The target is a DUF3224 domain-containing protein from Pseudomonadota.

Target sequence: MQITGTFNVDLTPADSDQNFGDHAQFGRMTLSKTFHGDLNGTSAGEMLSCRLPDAGSAGYVALEQFTGTVNGQSGSFVMQHYGVMSAQGQHLTLEILPGSGTDKLTGISGSVQIDIKDGTHHYTLDYELG

Starting antibody Fv, with its heavy (H:) and light (L:) chains each numbered sequentially: VH: QITLKESGPTLVKPTQTLTLTCTVSGFSVMIDGIHWIRQPPGKALEWLGVIHMFNLTSYNAAFMSRLTITKDNSKNQVVLTMNNMDPVDTATYYCARYDDRTGIFDYWGQGTLVTVSS VL: DIQMTQSPSSLSASVGDRVTITCKASQDISKYVAWYQQKPGKAPKLLIYDASTLHTGVPDRFSGSGYGTDFTFTISSLQPEDIATYFCQQADTQSATFGQGTKLEIK

A model of the two together, with the target as the first chain:
């Protein structure tokens, strides 16, 4: 099953326990999203990042729980993120954590692609139930 | 030395689209979040939105239907586009760097006053 | 949205006076408040973050305190160059909200 839509995201800083000065800048944020389209609901989660200003590169990991409906089927599931960027480009992977689905979404698995067009966040979720 | 500088038109007619450019020196817009904040004459600062790494954007809900923030990493520039301008949008527009460790804006541009009138 | 209610809206004081400005957040924001100074025609300048931490290069006559919803900014001995408008900012979210400002004048 492939479904699409848009989302809005907000990132809120939180204290990081790791401080290695200005070379490797560790950050922690909470995230929240509102989904529109075939995913209808919200998510909340945690993000850890590291920026390397001198190298012009950065990386992050995140986990978030979606709550709402997937094609009208209600429940929740968890997505995990992996992102790396540098002067050479970027790589971003978002996958559903197997076993995280609840209610009508029990057994959900899949992956998410994000495409940002003119400042608008578009998602494509490729998923299976079951 | 870190600097941010806003550039663009200073006079815009109602219903027109405003485009402002923030030119950054001393750090990379590729990995640091750049925020847009405005200040109407005699009023409080209003946060408009941000663009982060991976072109992730967030907008103030009051403006999100007519705001777009984009960036050009090769030029180290961030661009604000705001549609359907109205006289109430008359303000000084700032770009600022956000320190996500402390939640503060540690570097600001000098600001550019945009007047919206017939 | 987290609202910041700042008081007073304007203040006149003499050189050497102790000046106090307060901000109240509409919800608990822990220590996450910043204070800015803005002179006419200039961008805001950060003075204090995390409620009480002085930004680098800021004179120690400036101080801040508070936690949760109630925050205080103090100038211990007012100087002539302190004529400005002062703003608080909630720094609990990146969608920052600012107090309406306190215009400080010297008598």
């Amino acid at each position: 099953m492939q479904i699409t839509g848009t989302f809005n995201v907000d990132l809120t800083p939180a204290d990081s326990d790791q401080n290695f000065g200005d070379h490797a800048q560790f950050g922690r944020m909470t995230l929240s999203k509102t989904f529109h389209g075939d995913l209808n609901g919200t998510s909340a989660g945690e993000m850890l990042s590291c920026r390397l200003p001198d190298a012009g590169s950065a990386g992050y990991v995140a986990l978030e729980q979606f709550t709402g409906t997937v094609n009208g089927q209600s429940g929740s599931f968890v997505m995990q993120h992996y992102g790396v960027m540098s002067a050479q480009g970027q790589h971003l992977t978002l996958e559903i954590l197997p076993g995280s689905g609840t209610d009508k979404l029990t057994g959900i698995s899949g992956s998410v692609q994000i495409d940002i067009k003119d400042g608008t966040h578009h998602y494509t979720l490729d998923y299976e139930l079951g | 030395q870190i600097t941010l500088k806003e550039s663009g038109p200073t006079l815009v007619k109602p219903t027109q689209t405003l485009t402002l450019t923030c030119t950054v020196s001393g750090f990379s817009v590729m990995i640091d979040g750049i925020h847009w904040i405005r200040q109407p004459p005699g009023k409080a600062l209003e946060w408009l939105g941000v663009i982060h790494m991976f072109n992730l954007t967030s907008y103030n809900a009051a403006f999100m239907s007519r705001l777009t923030i984009t960036k050009d990493n090769s030029k180290n520039q961030v661009v604000l586009t705001m549609n359907n301008m109205d006289p109430v949008d008359t303000a000084t527009y700032y770009c600022a760097r956000y320190d996500d460790r402390t939640g503060i804006f540690d570097y600001w541009g000098q600001g550019t006053l945009v007047t919206v009138s017939s | 949205d987290i609202q910041m209610t700042q008081s007073p809206s304007s203040l006149s004081a003499s050189v050497g006076d102790r000046v106090t400005i307060t901000c109240k957040a509409s919800q608990d924001i822990s220590k996450y408040v910043a204070w800015y100074q803005q002179k006419p025609g200039k961008a805001p300048k950060l003075l204090i973050y995390d409620a009480s931490t002085l930004h680098t290069g800021v004179p120690d006559r400036f101080s801040g305190s508070g936690y949760g919803t109630d925050f205080t900014f103090t100038i211990s001995s007012l100087q002539p160059e302190d004529i400005a408008t002062y703003f608080c900012q909630q720094a609990d979210t990146q969608s920052a909200t600012f107090g309406q400002g306190t215009k400080l004048e010297i008598k």

All structures and outcomes here are computed predictions, and none has been tested by experiment.

H:Gly103, in CDR-H3, only grazes the target's Pro13. How would you describe the impact of H:G103R on binding?

Prediction: Strongly positive, most likely. The arginine lies against target Pro13, hydrogen-bonds to its backbone and forms a salt bridge with Asp15. These gains appear to far outweigh H:Tyr98 losing touch with Pro13. The edit is kept.

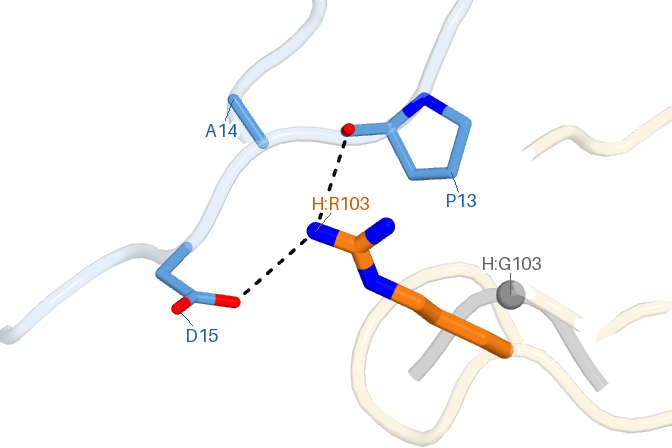
H:G103R beside target Pro13, Ala14 and Asp15, with the old side chain gray, the new one orange and target residues blue. In every panel, a dashed line is a polar contact in that particular model; the discussion ignores those that don't recur across predictions.

H:Asp32 in CDR-H1 forms a salt bridge with target Arg51, while H:Phe54 in CDR-H2 rests on target Tyr60, Gly83, Val84, Met85, Gln90 and Leu92. Is the H:D32N+H:F54Y variant expected to bind more poorly than the best design so far?

Prediction: No, about equally well. The asparagine gives up the salt bridge, while the tyrosine keeps much of the packing and hydrogen-bonds to the backbone of target Val84 and His91. H:Ile31 and H:Met53 lose some packing. Gains and losses may cancel, or both edits may matter little. Neither is kept.

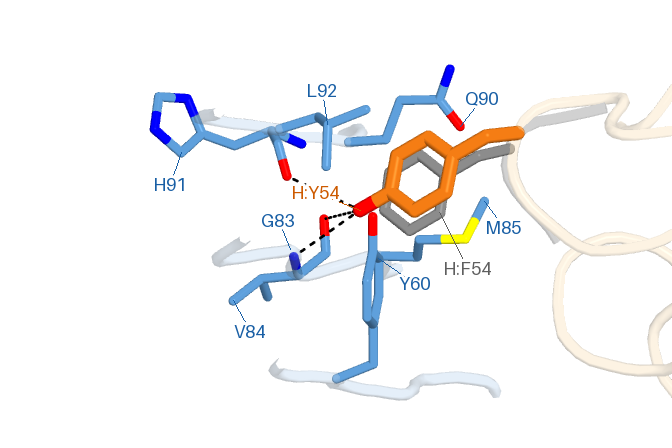
H:F54Y among target Tyr60, Val84, Met85, Gln90, His91 and Leu92.

H:Ile31 in CDR-H1 sits against target Arg51, Ser57, Ala58 and Met85. Suppose H:I31D were introduced. What would happen to binding?

Prediction: It would probably weaken. The aspartate touches only target Arg51, without forming a salt bridge, and H:Met53 and H:Phe54 also lose contacts. A charged group is plausibly costly to bury where a nonpolar one fitted. Isoleucine stays.

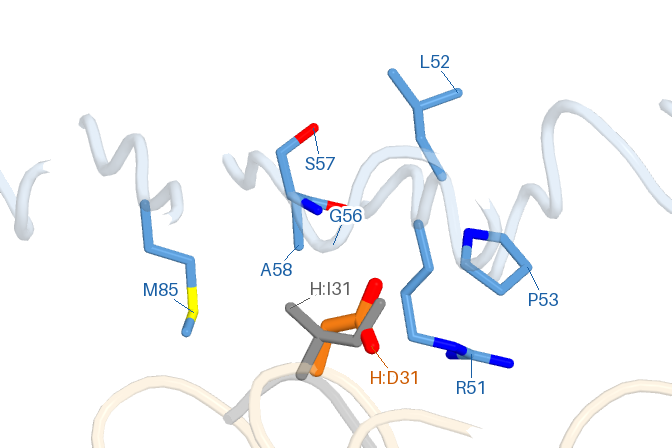
H:I31D with target Arg51, Ser57, Ala58 and Met85.

H:Arg103 holds both Pro13 and Asp15 of the target. How would you describe the impact of H:R103K on binding?

Prediction: Negative, most likely. Lysine keeps the packing and backbone hydrogen bond at target Pro13, which H:Tyr98 touches again, but the salt bridge to Asp15 is absent in this design. Arginine's broad guanidinium group may reach both partners more readily, and it is retained.

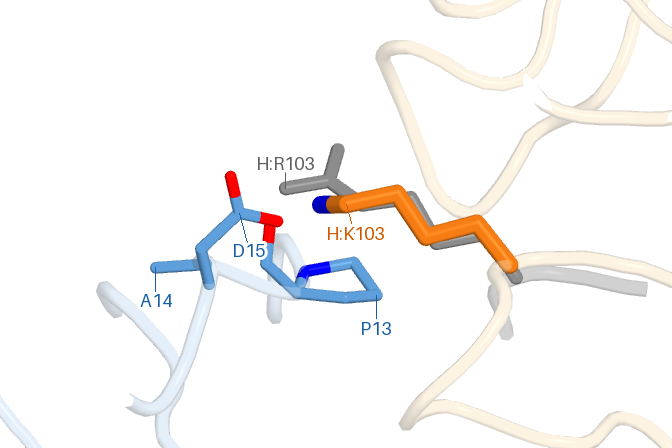
H:R103K near target Pro13, Ala14 and Asp15.

H:Gly33 in CDR-H1 has no lasting contact with the target. Is the H:G33T variant expected to be a poorer binder than the best design so far?

Prediction: No, a better one. Threonine hydrogen-bonds to target Arg51, and its branched side chain may also steady a loop that glycine leaves flexible. The edit is carried forward.

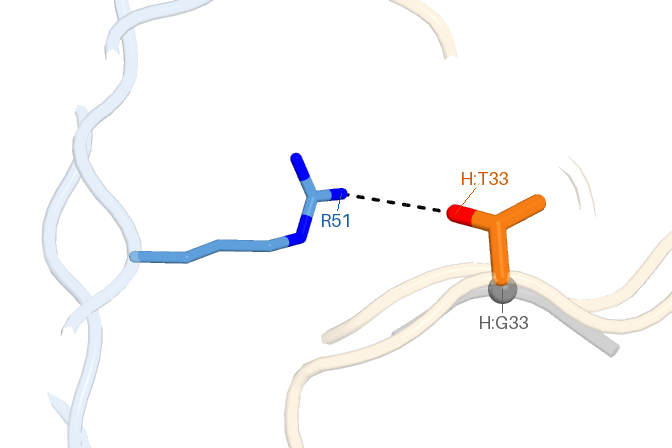
H:G33T next to target Arg51.

H:Arg103 still pairs with target Asp15 and bonds to the backbone of Pro13. Suppose H:R103P were introduced. What would happen to binding?

Prediction: It would probably weaken. Proline and H:Tyr98 both lean on target Pro13, but the hydrogen bond and salt bridge are gone. Nonpolar contact alone seems unable to replace them, so the edit is dropped.

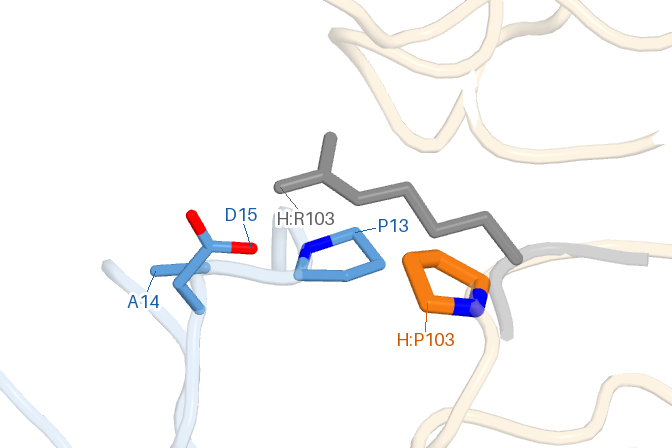
H:R103P with target Pro13, Ala14 and Asp15.

The ring of H:Phe54 covers the target patch around Tyr60 and Met85. How would you describe the impact of H:F54M on binding?

Prediction: Negligible, most likely. Methionine still reaches target Tyr60, Met85, Gln90 and Leu92, though not Gly83 or Val84, and H:Ile31 and H:Met53 shed some packing. A flexible hydrophobic chain can apparently stand in for the ring. The design keeps phenylalanine.

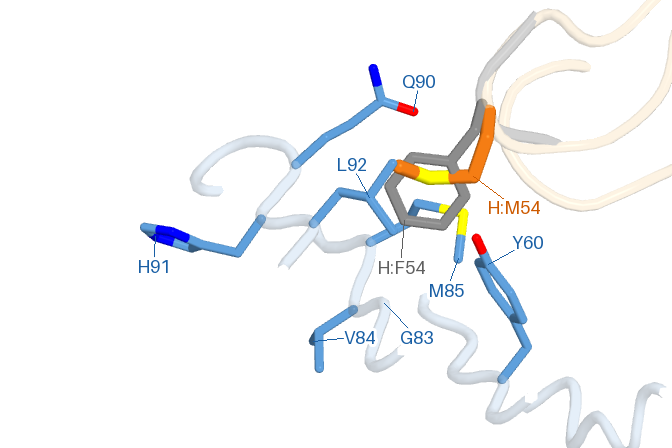
H:F54M among target Tyr60, Gly83, Val84, Met85, Gln90 and Leu92.

H:Asp100 in CDR-H3 touches target Met29 and forms a salt bridge with Arg51. Is the H:D100F variant expected to bind more poorly than the best design so far?

Prediction: No, it is an equivalent binder. Phenylalanine stays against target Met29 but cannot pair with Arg51. Nonpolar contact may make up the difference, or the bridge may contribute little. The edit is set aside.

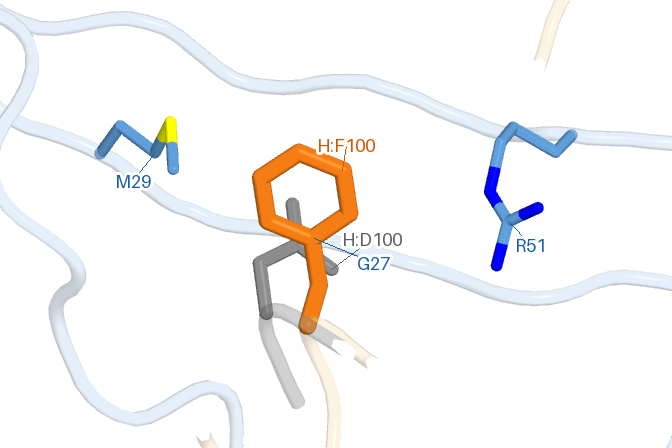
H:D100F beside target Gly27, Met29 and Arg51.

H:Leu56 in CDR-H2 touches target Ile116, and H:Arg103 engages target Pro13 and Asp15. Suppose H:L56F+H:R103K were introduced. What would happen to binding?

Prediction: Probably little change at all. Phenylalanine reaches target Phe7, Val9, Ile114, Ile116 and His121. Lysine keeps the contacts with target Pro13, adds Ala14 and this time bridges to Asp15, while H:Tyr98 returns to Pro13. Since lysine alone fared worse earlier, the ring may offset a cost, but its effect is not isolated. Neither edit is kept.

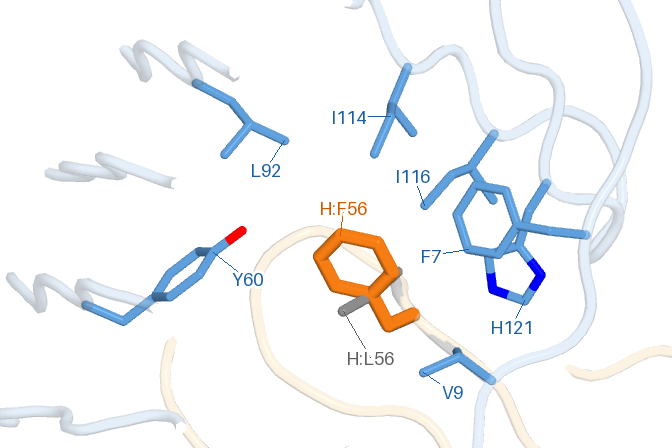
H:L56F among target Phe7, Val9, Ile114, Ile116 and His121.

Next to H:Leu56, which rests on target Ile116, H:Thr57 hydrogen-bonds to the backbone of target Gly119 and, through its own backbone, to His121. How would you describe the impact of H:L56I+H:T57I on binding?

Prediction: Positive, most likely. H:Ile56 shifts to target Val9 and Leu11, while H:Ile57 trades the Gly119 bond for packing and keeps the bond to His121. H:Met53 and H:Phe54 lose some contacts. Branched hydrophobic side chains may suit these target strands, though neither edit can be credited alone. Both are carried forward.

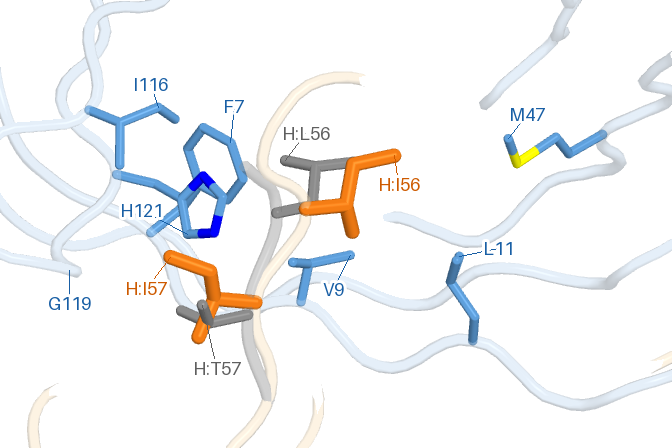
H:L56I+H:T57I with target Val9, Leu11, Ile116, Gly119 and His121.

H:Ile56 now lies on target Val9 and Leu11. Is the H:I56V variant expected to be a poorer binder than the best design so far?

Prediction: No, an equivalent one. Valine meets the same residues, suggesting that isoleucine's extra carbon adds little. The best design so far is unchanged.

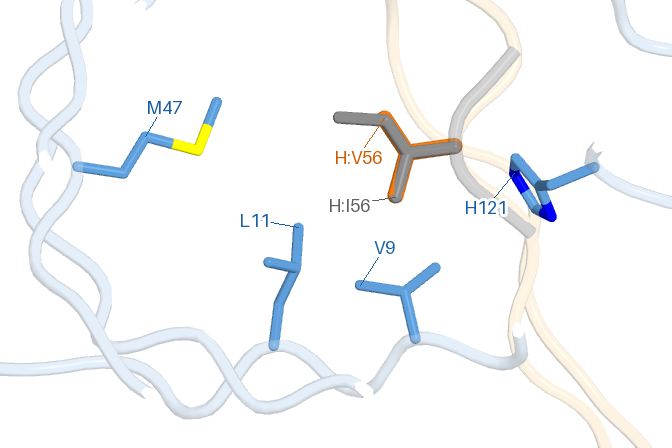
H:I56V near target Val9, Leu11, Met47 and His121.

H:Met30 in CDR-H1 leans on target Met85 and Ser86. Suppose H:M30L were introduced. What would happen to binding?

Prediction: Probably very little. Leucine covers the same spot, presumably because it is similarly sized and also nonpolar. Methionine remains.

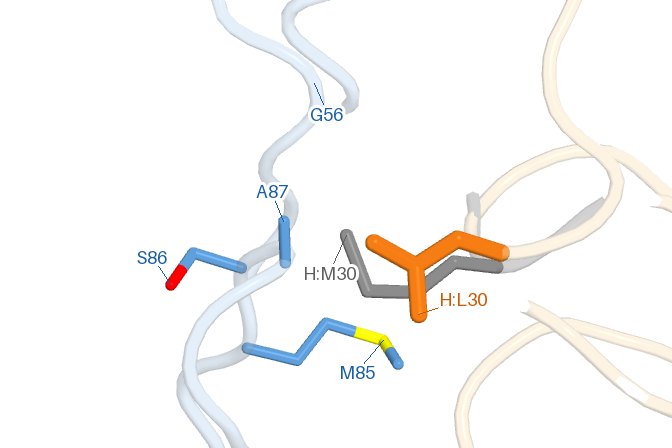
H:M30L beside target Gly56, Met85, Ser86 and Ala87.

Consider again H:Ile56, against target Val9 and Leu11. How would you describe the impact of H:I56W on binding?

Prediction: Negligible, most likely. Tryptophan exchanges those partners for target Phe7, Tyr60, Leu92, Ile114 and His121, and H:Met53 regains target Arg51 and Ala58. There seems to be room for a large ring, but the contacts do not explain why it brings no gain. The edit is not kept.

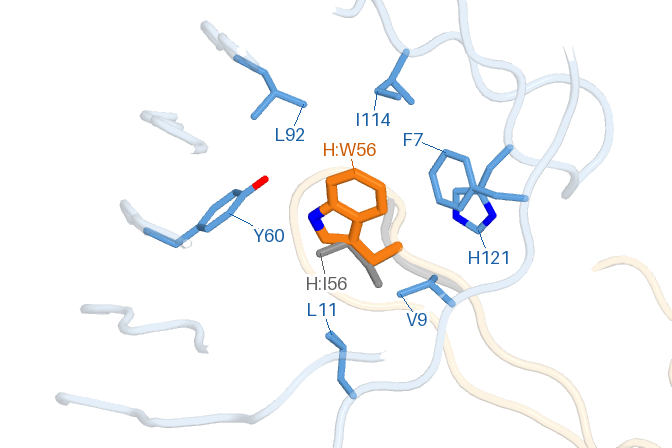
H:I56W among target Phe7, Val9, Leu11, Tyr60, Leu92, Ile114 and His121.

H:Ile31 now contacts target Arg51, Gly56, Ser57 and Ala58, while L:Asp92 in CDR-L3 just brushes target Thr12 and Pro13. Is the H:I31N+L:D92Q variant expected to bind more poorly than the best design so far?

Prediction: No, about equally well. Asparagine replaces the packing with a hydrogen bond to the backbone of target Ser57, H:Met53 regains target Arg51, and the glutamine stays at the margin. A neutral polar group may be easier to accommodate than the earlier aspartate, although the paired edit leaves this uncertain. Neither is adopted.

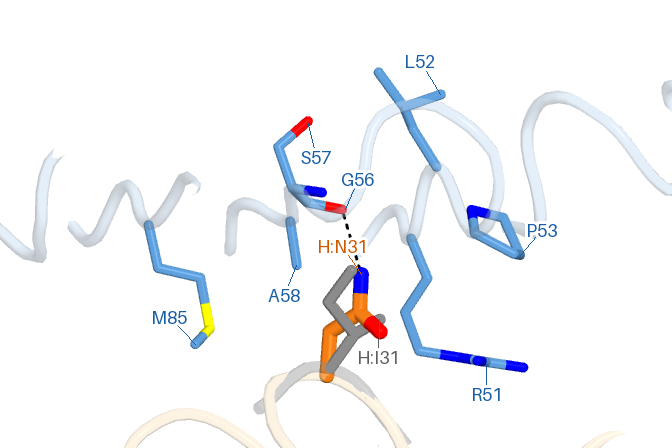
H:I31N with target Arg51, Gly56, Ser57 and Ala58.

The best design overall carries H:G33T+H:L56I+H:T57I+H:G103R. It is predicted to bind far better than the start, and its interface is modelled with confidence.

Final sequence: VH: QITLKESGPTLVKPTQTLTLTCTVSGFSVMIDTIHWIRQPPGKALEWLGVIHMFNIISYNAAFMSRLTITKDNSKNQVVLTMNNMDPVDTATYYCARYDDRTRIFDYWGQGTLVTVSS VL: DIQMTQSPSSLSASVGDRVTITCKASQDISKYVAWYQQKPGKAPKLLIYDASTLHTGVPDRFSGSGYGTDFTFTISSLQPEDIATYFCQQADTQSATFGQGTKLEIK

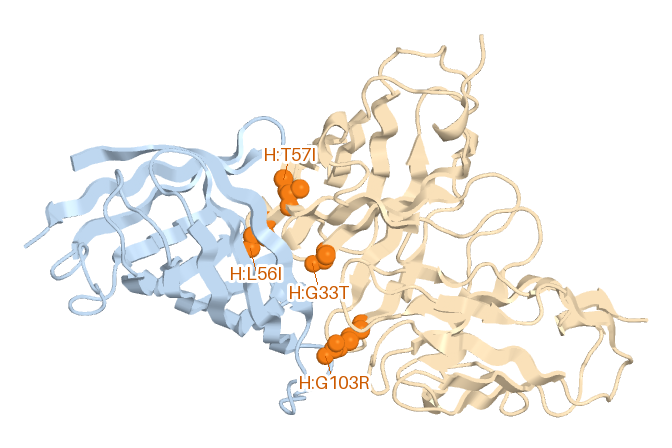
The final complex, with the target pale blue, the binder pale orange and side chains that differ from the start as orange spheres.

Against this target, the predictions most clearly favor arginine at H:103, spanning the backbone of target Pro13 and the charge of Asp15. They also favor isoleucines together at H:56 and H:57, against target Val9, Leu11 and Gly119. Threonine is preferred to glycine at H:33, perhaps partly for loop shape, since its bond to target Arg51 is not seen in the final complex.

Hydrophobic side chains suit H:30, H:31 and H:54, around target Ala58, Tyr60 and Met85, with latitude for leucine at H:30 and methionine at H:54. Valine and tryptophan are likewise tolerated at H:56. H:Asp32 and H:Asp100 pair with target Arg51, though neither looks indispensable. L:Tyr32 and L:Gln94 hydrogen-bond to target Asp15 and Asp10 respectively, but their importance is untested. The predictions argue against aspartate at H:31, against proline or a lone change to lysine at H:103, and against assuming that a bulkier side chain with more contacts will bind better.